How does a small protein grip a surface that mixes greasy patches with many acidic side chains? That is the problem posed by this site on a YecA family protein from Asticcacaulis. All structures and binding outcomes here are computed, and none comes from an assay.

The target: MPDPNELRLDKLEAALDAHGMNLSIFDGYVTALWVMPEVPTDQWMTHVLSREDGESTDVDPALPGVIVDHFNAVGFDLRTEVYNPIYWLDEDGTEMWELWAEGFGRAIAHRPEFMEATMTDEESEAAQALGFMLALAGLALGDEDLAEEITDGDVDELKTHASELLMQGLVELYTARRRANGSDLPRQVTKVGRNDPCSCGSGKKFKNCCGAAG

The starting 69-residue minibinder: MKEPKLLYYVQYPDGLAVKTRDGEILGFYTKEEIKKRGELNKKRFEFFRKILRKKYSPKEFAKYFLELV

This is the structural model for those sequences.
Amino acid sequence: MPDPNELRLDKLEAALDAHGMNLSIFDGYVTALWVMPEVPTDQWMTHVLSREDGESTDVDPALPGVIVDHFNAVGFDLRTEVYNPIYWLDEDGTEMWELWAEGFGRAIAHRPEFMEATMTDEESEAAQALGFMLALAGLALGDEDLAEEITDGDVDELKTHASELLMQGLVELYTARRRANGSDLPRQVTKVGRNDPCSCGSGKKFKNCCGAAG
Amino acid sequence: MKEPKLLYYVQYPDGLAVKTRDGEILGFYTKEEIKKRGELNKKRFEFFRKILRKKYSPKEFAKYFLELV
Repeated sequence: MPDPNELRLDKLEAALDAHGMNLSIFDGYVTALWVMPEVPTDQWMTHVLSREDGESTDVDPALPGVIVDHFNAVGFDLRTEVYNPIYWLDEDGTEMWELWAEGFGRAIAHRPEFMEATMTDEESEAAQALGFMLALAGLALGDEDLAEEITDGDVDELKTHASELLMQGLVELYTARRRANGSDLPRQVTKVGRNDPCSCGSGKKFKNCCGAAG
Repeated sequence: MKEPKLLYYVQYPDGLAVKTRDGEILGFYTKEEIKKRGELNKKRFEFFRKILRKKYSPKEFAKYFLELV
């Protein structure tokens, strides 16, 4: 029996794949946006829609709405403590954490002022968690020098647990963001259209579903 | 022989299901198993964070990462 959330994710994955975007990289990217001060939607959407092989101008008109729906779904899942990263599972049954970590890291790199502000107090839990997340993102990009410097030969054990470690680091960063924002206030979602499809996969408009709760 | 599968975690009132994109349920974790796993993950995170902190400060990790991207 298809779950409505599964139907939404199937539509998202198909739309992203048609645009040449990996769902796990995308999930990591938009999730990172929720640990930062609010970034206007048009700014991060521009980055998400930019492609590495870059000359395609054929953006499906439905794609931005599907992207915003997932961004909002991630925020809801983080706020209600049910978020889990979207991973691909390899042939051995191992979670392919690297793609998610790459996406997370790219979003952070697009906002260096957030990174600098967070790192001002290197002893803070937020700075420590962010540094750790960026170390994992560096490993995901295949940096051999960083791998030798990071773990002193423990790289395999770190990678074995990386999917769970990313989740723990995310929880710590999101907790810090909620504290900075005033923890029970809804984060403002700038420029979400009231008539956009809802992120829950119900087929309802955002204003009549998740957006009604505010 | 096996193709990579997209993995979802789906929350139910009594636990967490691990599903593929095609709706196949690969596993299910009870709330007690999730709690135990979460406690272990927190300890594991602290262990690796301390090891990494001995090698580099958070600012140094950020600097290295920016050079990669």

Each mutant is built on the best design so far and compared with it. Substituted residues belong to the binder, and the partners they touch belong to the target.

Problem: Loop residue Arg21 forms a salt bridge with target Glu13. Should R21K be considered a gain-of-binding mutant?

Solution: No, predicted binding is about the same. Lysine pairs with Asp10 instead, apparently trading one salt bridge for another. Arg21 stays.

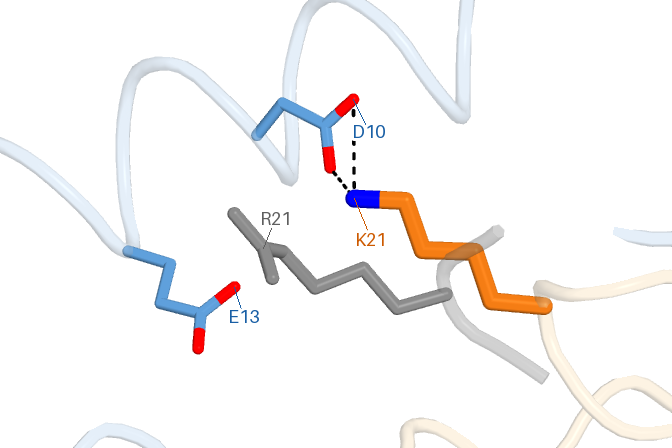
R21K near target Asp10 and Glu13, with the old side chain gray, the new one orange and target residues blue. Each close-up shows one of several predicted models, with close polar atoms joined by dashes; the description keeps to bonds found in a majority of the models.

Problem: Phe45, in the first helix, lies against Ala129, Phe132, Leu165 and their neighbours, while loop residue Ser57 hydrogen-bonds to Glu122. Does F45L+S57I make a better binder?

Solution: No, a worse one is predicted. The smaller leucine misses Ala129 and Leu165, isoleucine finds no lasting partner, and the binder shifts, losing several salt bridges. Either substitution could be responsible, and neither is kept.

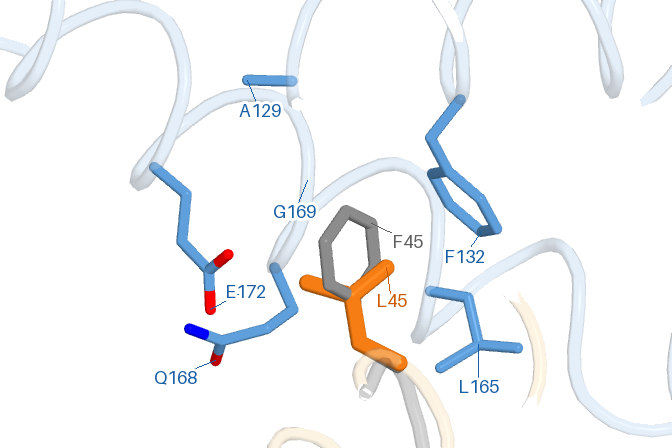
F45L with target Ala129, Phe132, Leu165 and Glu172.

Problem: Asn41, in the first helix, touches Glu164. Lys59, in the second, contacts Met119 and Glu122. Is N41H+K59L favourable or unfavourable for binding?

Solution: Neither; it looks neutral in the prediction. Histidine hydrogen-bonds to Glu164 and the Lys191 backbone, and leucine rests on Glu116 and Met119. Polar contacts lost elsewhere may cancel these gains. The pair is set aside.

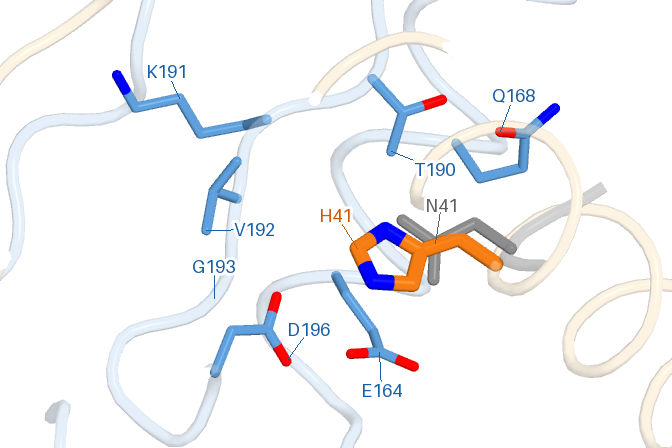
N41H near target Glu164 and Lys191, with the old binder laid onto the new pose.

Problem: Arg44, in the first helix, hydrogen-bonds to His161 and pairs with Glu164. Loop residue Lys55 touches Ile150 and pairs with Asp152. Is R44W+K55F a downgrade?

Solution: Yes, a predicted downgrade. Tryptophan lies against Glu157, Leu158, His161 and Leu165, but phenylalanine makes no sustained contact. The extra packing probably cannot repay the lost salt bridges, so both charged residues stay.

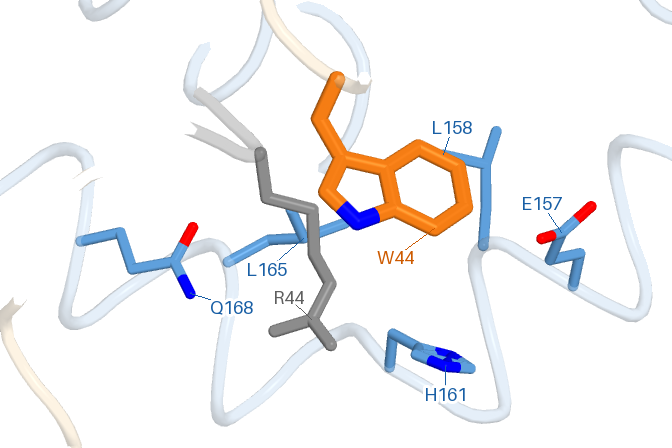
R44W with target Glu157, Leu158, His161 and Leu165, the old binder laid onto the new pose.

Problem: Tyr9, on the first strand, touches Asn84 and hydrogen-bonds to Glu95. On the helices, Leu52 meets Phe132 and Ile150, and Phe65 meets Gly105, Leu134, Ala137 and Leu141. Does Y9V+L52E+F65M gain binding?

Solution: No, predicted binding falls sharply, and the mutant is dropped. It has no reliable placement from which to read contacts. Pushing glutamate into a greasy patch is a plausible cause, though the other substitutions may contribute.

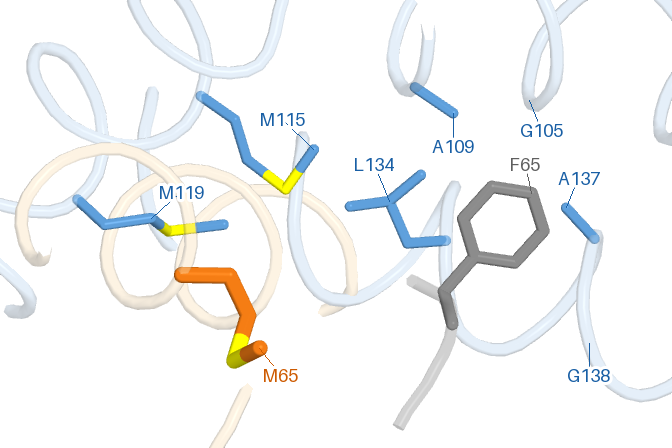
F65M near target Gly105, Leu134 and Ala137, with the mutant laid onto the earlier design's pose.

Problem: Does Y9M alone, replacing the tyrosine that contacts Asn84 and Glu95, make a better binder?

Solution: No, it is predicted to be much the same. Methionine still touches Asn84 but loses the Glu95 hydrogen bond, suggesting that this bond contributes little. Tyr9 is retained.

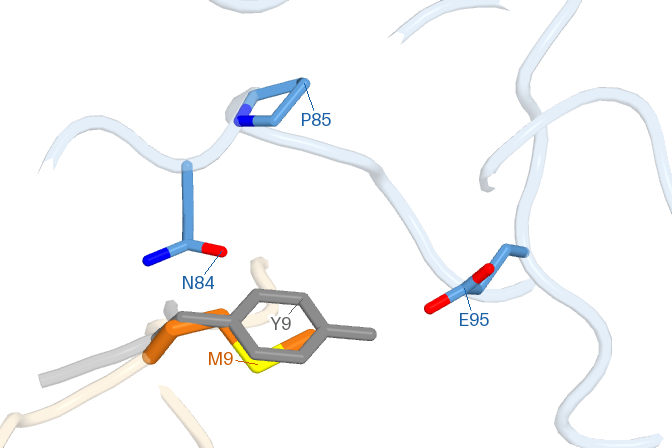
Y9M with target Asn84, Pro85 and Glu95.

Problem: Met1, at the binder's tip, only grazes Glu91, and Asn41 rests against Glu164. Is M1Y+N41K favourable or unfavourable?

Solution: Unfavourable, by prediction, so it is discarded. Tyrosine settles against Glu91, and lysine touches Glu164 without forming a salt bridge. These contacts do not explain the loss.

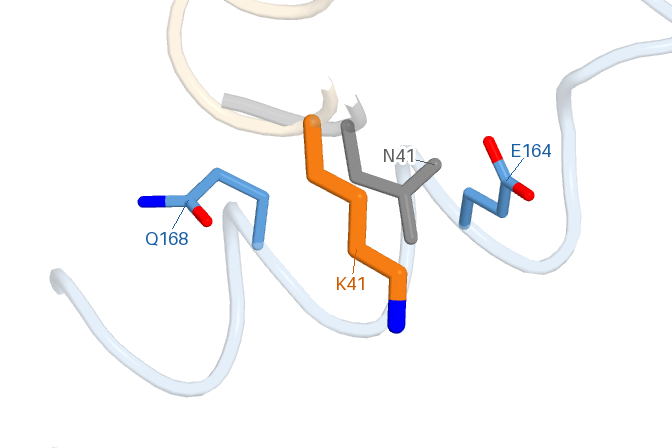
N41K with target Glu164 and Gln168.

Problem: Arg21 pairs with Glu13, and Leu68, in the second helix, lies against Gly138, Leu141 and Asp143. Should R21L+L68R count as a downgrade?

Solution: No, it is a predicted upgrade, and both substitutions carry forward. Leu21 nestles against Leu9 and Asp10. Arg68 still touches Leu141, though it sits near the like charge of target Arg106. The binder shifts, bringing its Leu52 onto Leu146 and Leu158 and its Lys54 into a salt bridge with Asp143. This reseating may explain the gain, but neither substitution can be credited alone.

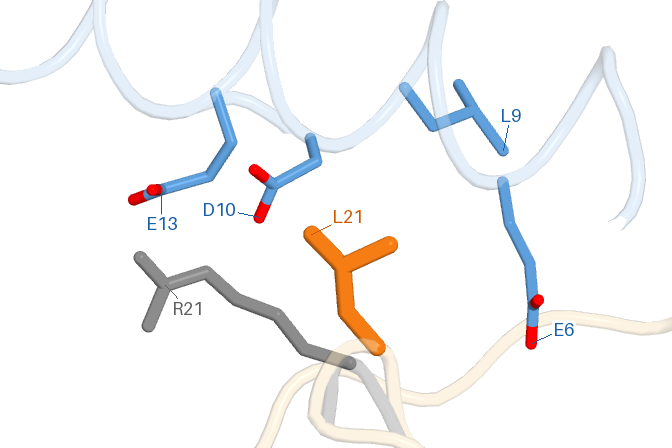
R21L with target Glu6, Leu9, Asp10 and Glu13.

Problem: The binder's Phe45 and Phe48 both touch Phe132, with Phe48 also reaching Leu158 and Leu165. Its Phe65 now contacts Gly105, Ala137, Leu141 and nearby residues. Is F45Y+F48I+F65Q a gain-of-binding mutant?

Solution: No, a large loss is predicted, with no trustworthy pose. Shrinking one hydrophobic side chain while making others more polar probably undermines the packing. The phenylalanines stay.

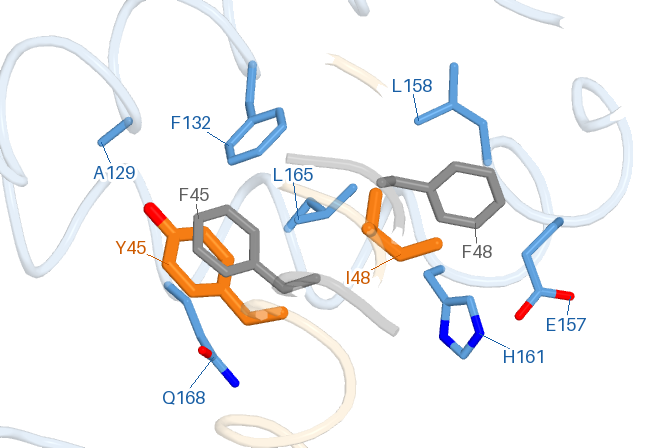
F45Y and F48I near target Phe132, Leu158 and Leu165.

Problem: Lys5, on the first strand, makes a backbone hydrogen bond with Leu89. Phe45 touches Phe132, Gln168, Gly169 and Glu172. Does K5N+F45Y improve the binder?

Solution: No, the prediction is essentially unchanged, and the pair is not adopted. Both residues keep their partners despite a shift in pose, as suits a backbone bond and a preserved ring. Tyr45 seems tolerated, which points toward F48I or F65Q in the previous mutant.

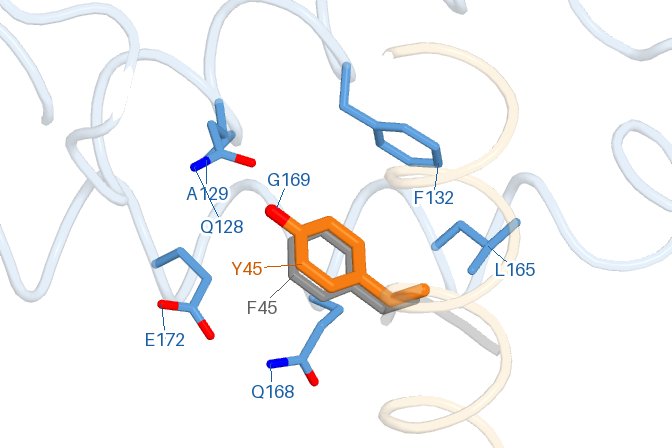
F45Y with target Phe132, Gln168, Gly169 and Glu172.

Problem: In the current pose, Tyr9 touches only Asn84. Is Y9K favourable or unfavourable?

Solution: Favourable in the prediction, and it joins the best design so far. Lysine keeps the Asn84 contact and adds a salt bridge to Glu95. Since uncharged methionine was neutral earlier, the positive charge is the likely benefit.

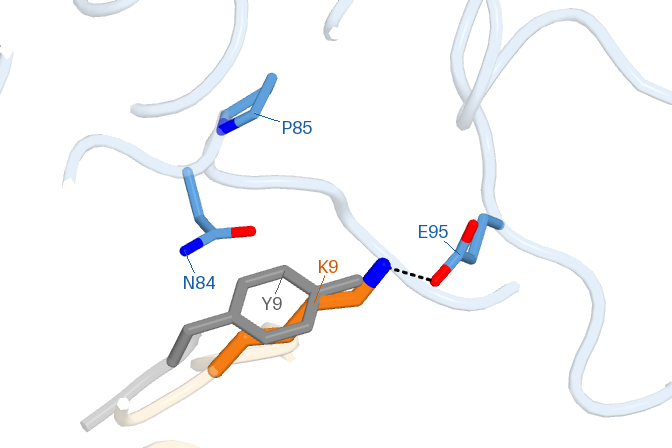
Y9K with target Asn84, Pro85 and Glu95.

Problem: Pro4, just before the first strand, brushes Trp88 and Leu89. Arg44 now pairs with Glu157 and hydrogen-bonds to His161. Is P4I+R44E a downgrade?

Solution: Yes, a large predicted one, and it is rejected. Isoleucine meets Trp88 and glutamate still bonds to His161, but the salt bridge disappears and the binder moves. Repulsion from target Glu157 and Glu164 is a likely cause, although P4I may share the blame.

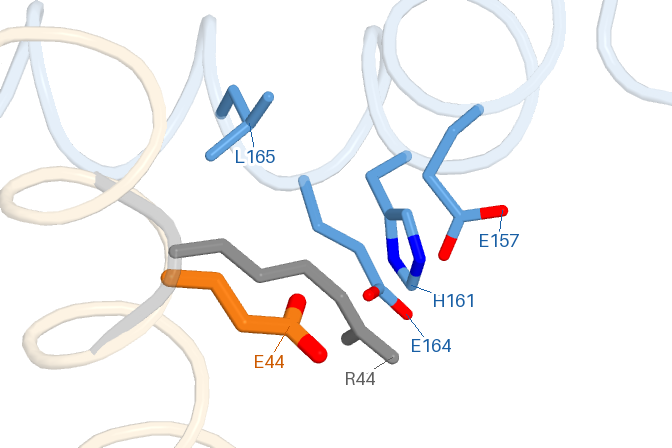
R44E with target Glu157, His161, Glu164 and Leu165.

Problem: On the first strand, Leu6 touches Leu23, Ile86 and Trp88, while Leu7 bonds to the Tyr87 backbone and touches Leu89 and Glu95. Loop residue Pro58 meets Pro112 and Glu116. Does L6Y+L7F+P58S gain binding?

Solution: Yes, a gain is predicted, and all three carry forward. Tyr6 keeps the old contacts, reaches Glu13 and Ser24, and hydrogen-bonds to Asn22 and the Leu23 backbone. Phe7 adds Trp88, and Ser58 touches Glu122. The pose shifts and binder Lys9 loses its salt bridge. The larger rings may fill this surface better, but their individual effects are unresolved.

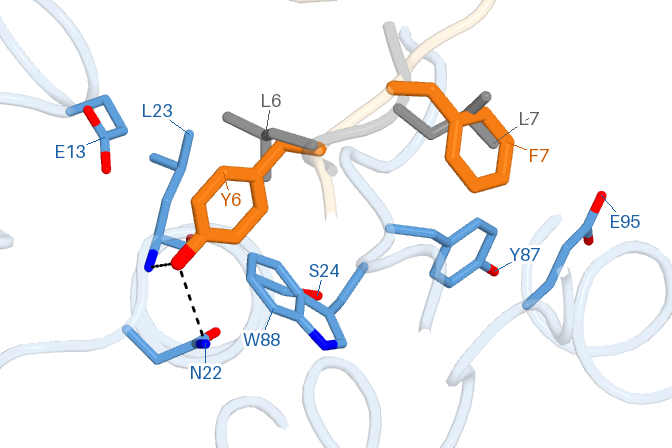
L6Y and L7F with target Asn22, Leu23, Tyr87 and Trp88.

Problem: Tyr6 spans Glu13, Asn22, Leu23, Ser24, Ile86 and Trp88. Does Y6K make a better binder?

Solution: No, a worse one is expected. Lysine forms a salt bridge with Glu13 and still touches Trp88, but gives up the hydrogen bonds and the remaining packing. The charge pair apparently cannot replace them, so Tyr6 stays.

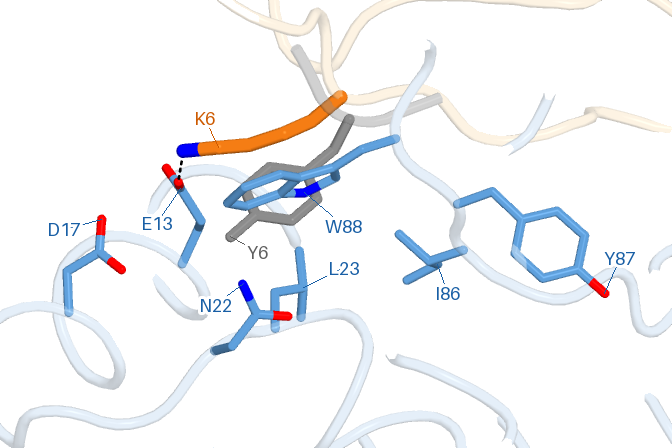
Y6K with target Glu13, Asn22, Leu23 and Trp88.

Problem: Arg44 pairs with Glu157 and lies against His161 and Leu165. Is R44Y favourable or unfavourable?

Solution: Unfavourable, as modelled, so Arg44 stays. Tyrosine keeps only the His161 contact. Together with the tryptophan and glutamate mutants, this suggests that the acidic surroundings prefer a long, positive side chain.

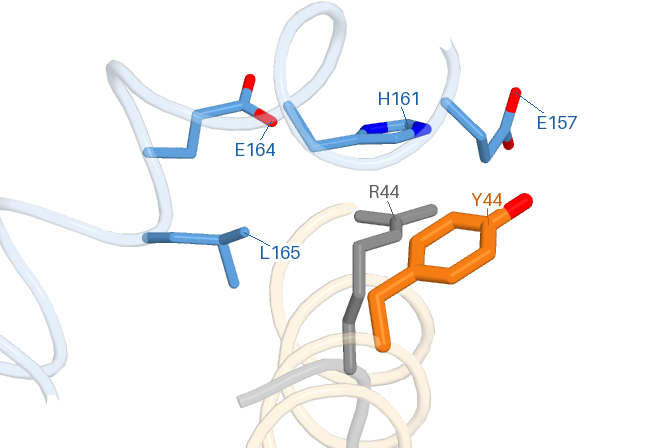
R44Y with target Glu157, His161, Glu164 and Leu165.

The overall best design carries L6Y+L7F+Y9K+R21L+P58S+L68R. It is predicted to bind far better than the starting design, with a confidently modelled interface.

Its sequence: MKEPKYFYKVQYPDGLAVKTLDGEILGFYTKEEIKKRGELNKKRFEFFRKILRKKYSSKEFAKYFLERV

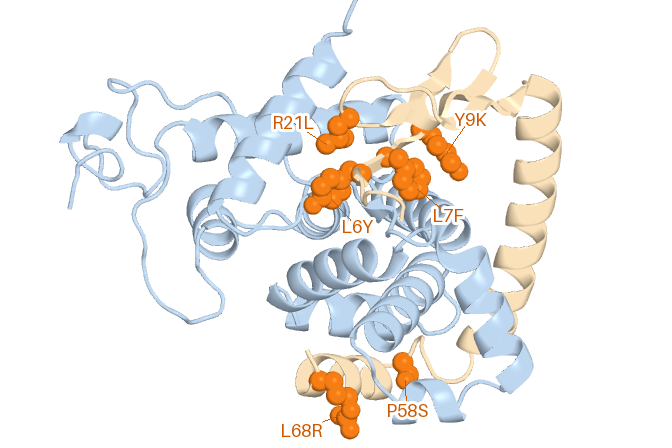
The final complex, with the target pale blue, the binder pale orange and side chains that differ from the start as orange spheres.

What does this target want? The predictions favor a binder strand whose positions 5 and 7 pair with the backbone of target Leu89 and Tyr87, with tyrosine at 6 and, less certainly, phenylalanine at 7. On the helices, they favor a ring at 45 and large hydrophobic side chains at 48, 52 and 65, covering the patches around target Phe132, Leu165 and Leu134. That evidence comes from combined substitutions.

They also favor arginine at 44, facing target Glu157, and lysine at 9, although its salt bridge is absent from the final pose. Leu21 and Arg68 are supported only as a pair. The changes to avoid are an acid or a ring at 44, polar side chains in the greasy patches, and trading the broad contacts of Tyr6 for a salt bridge.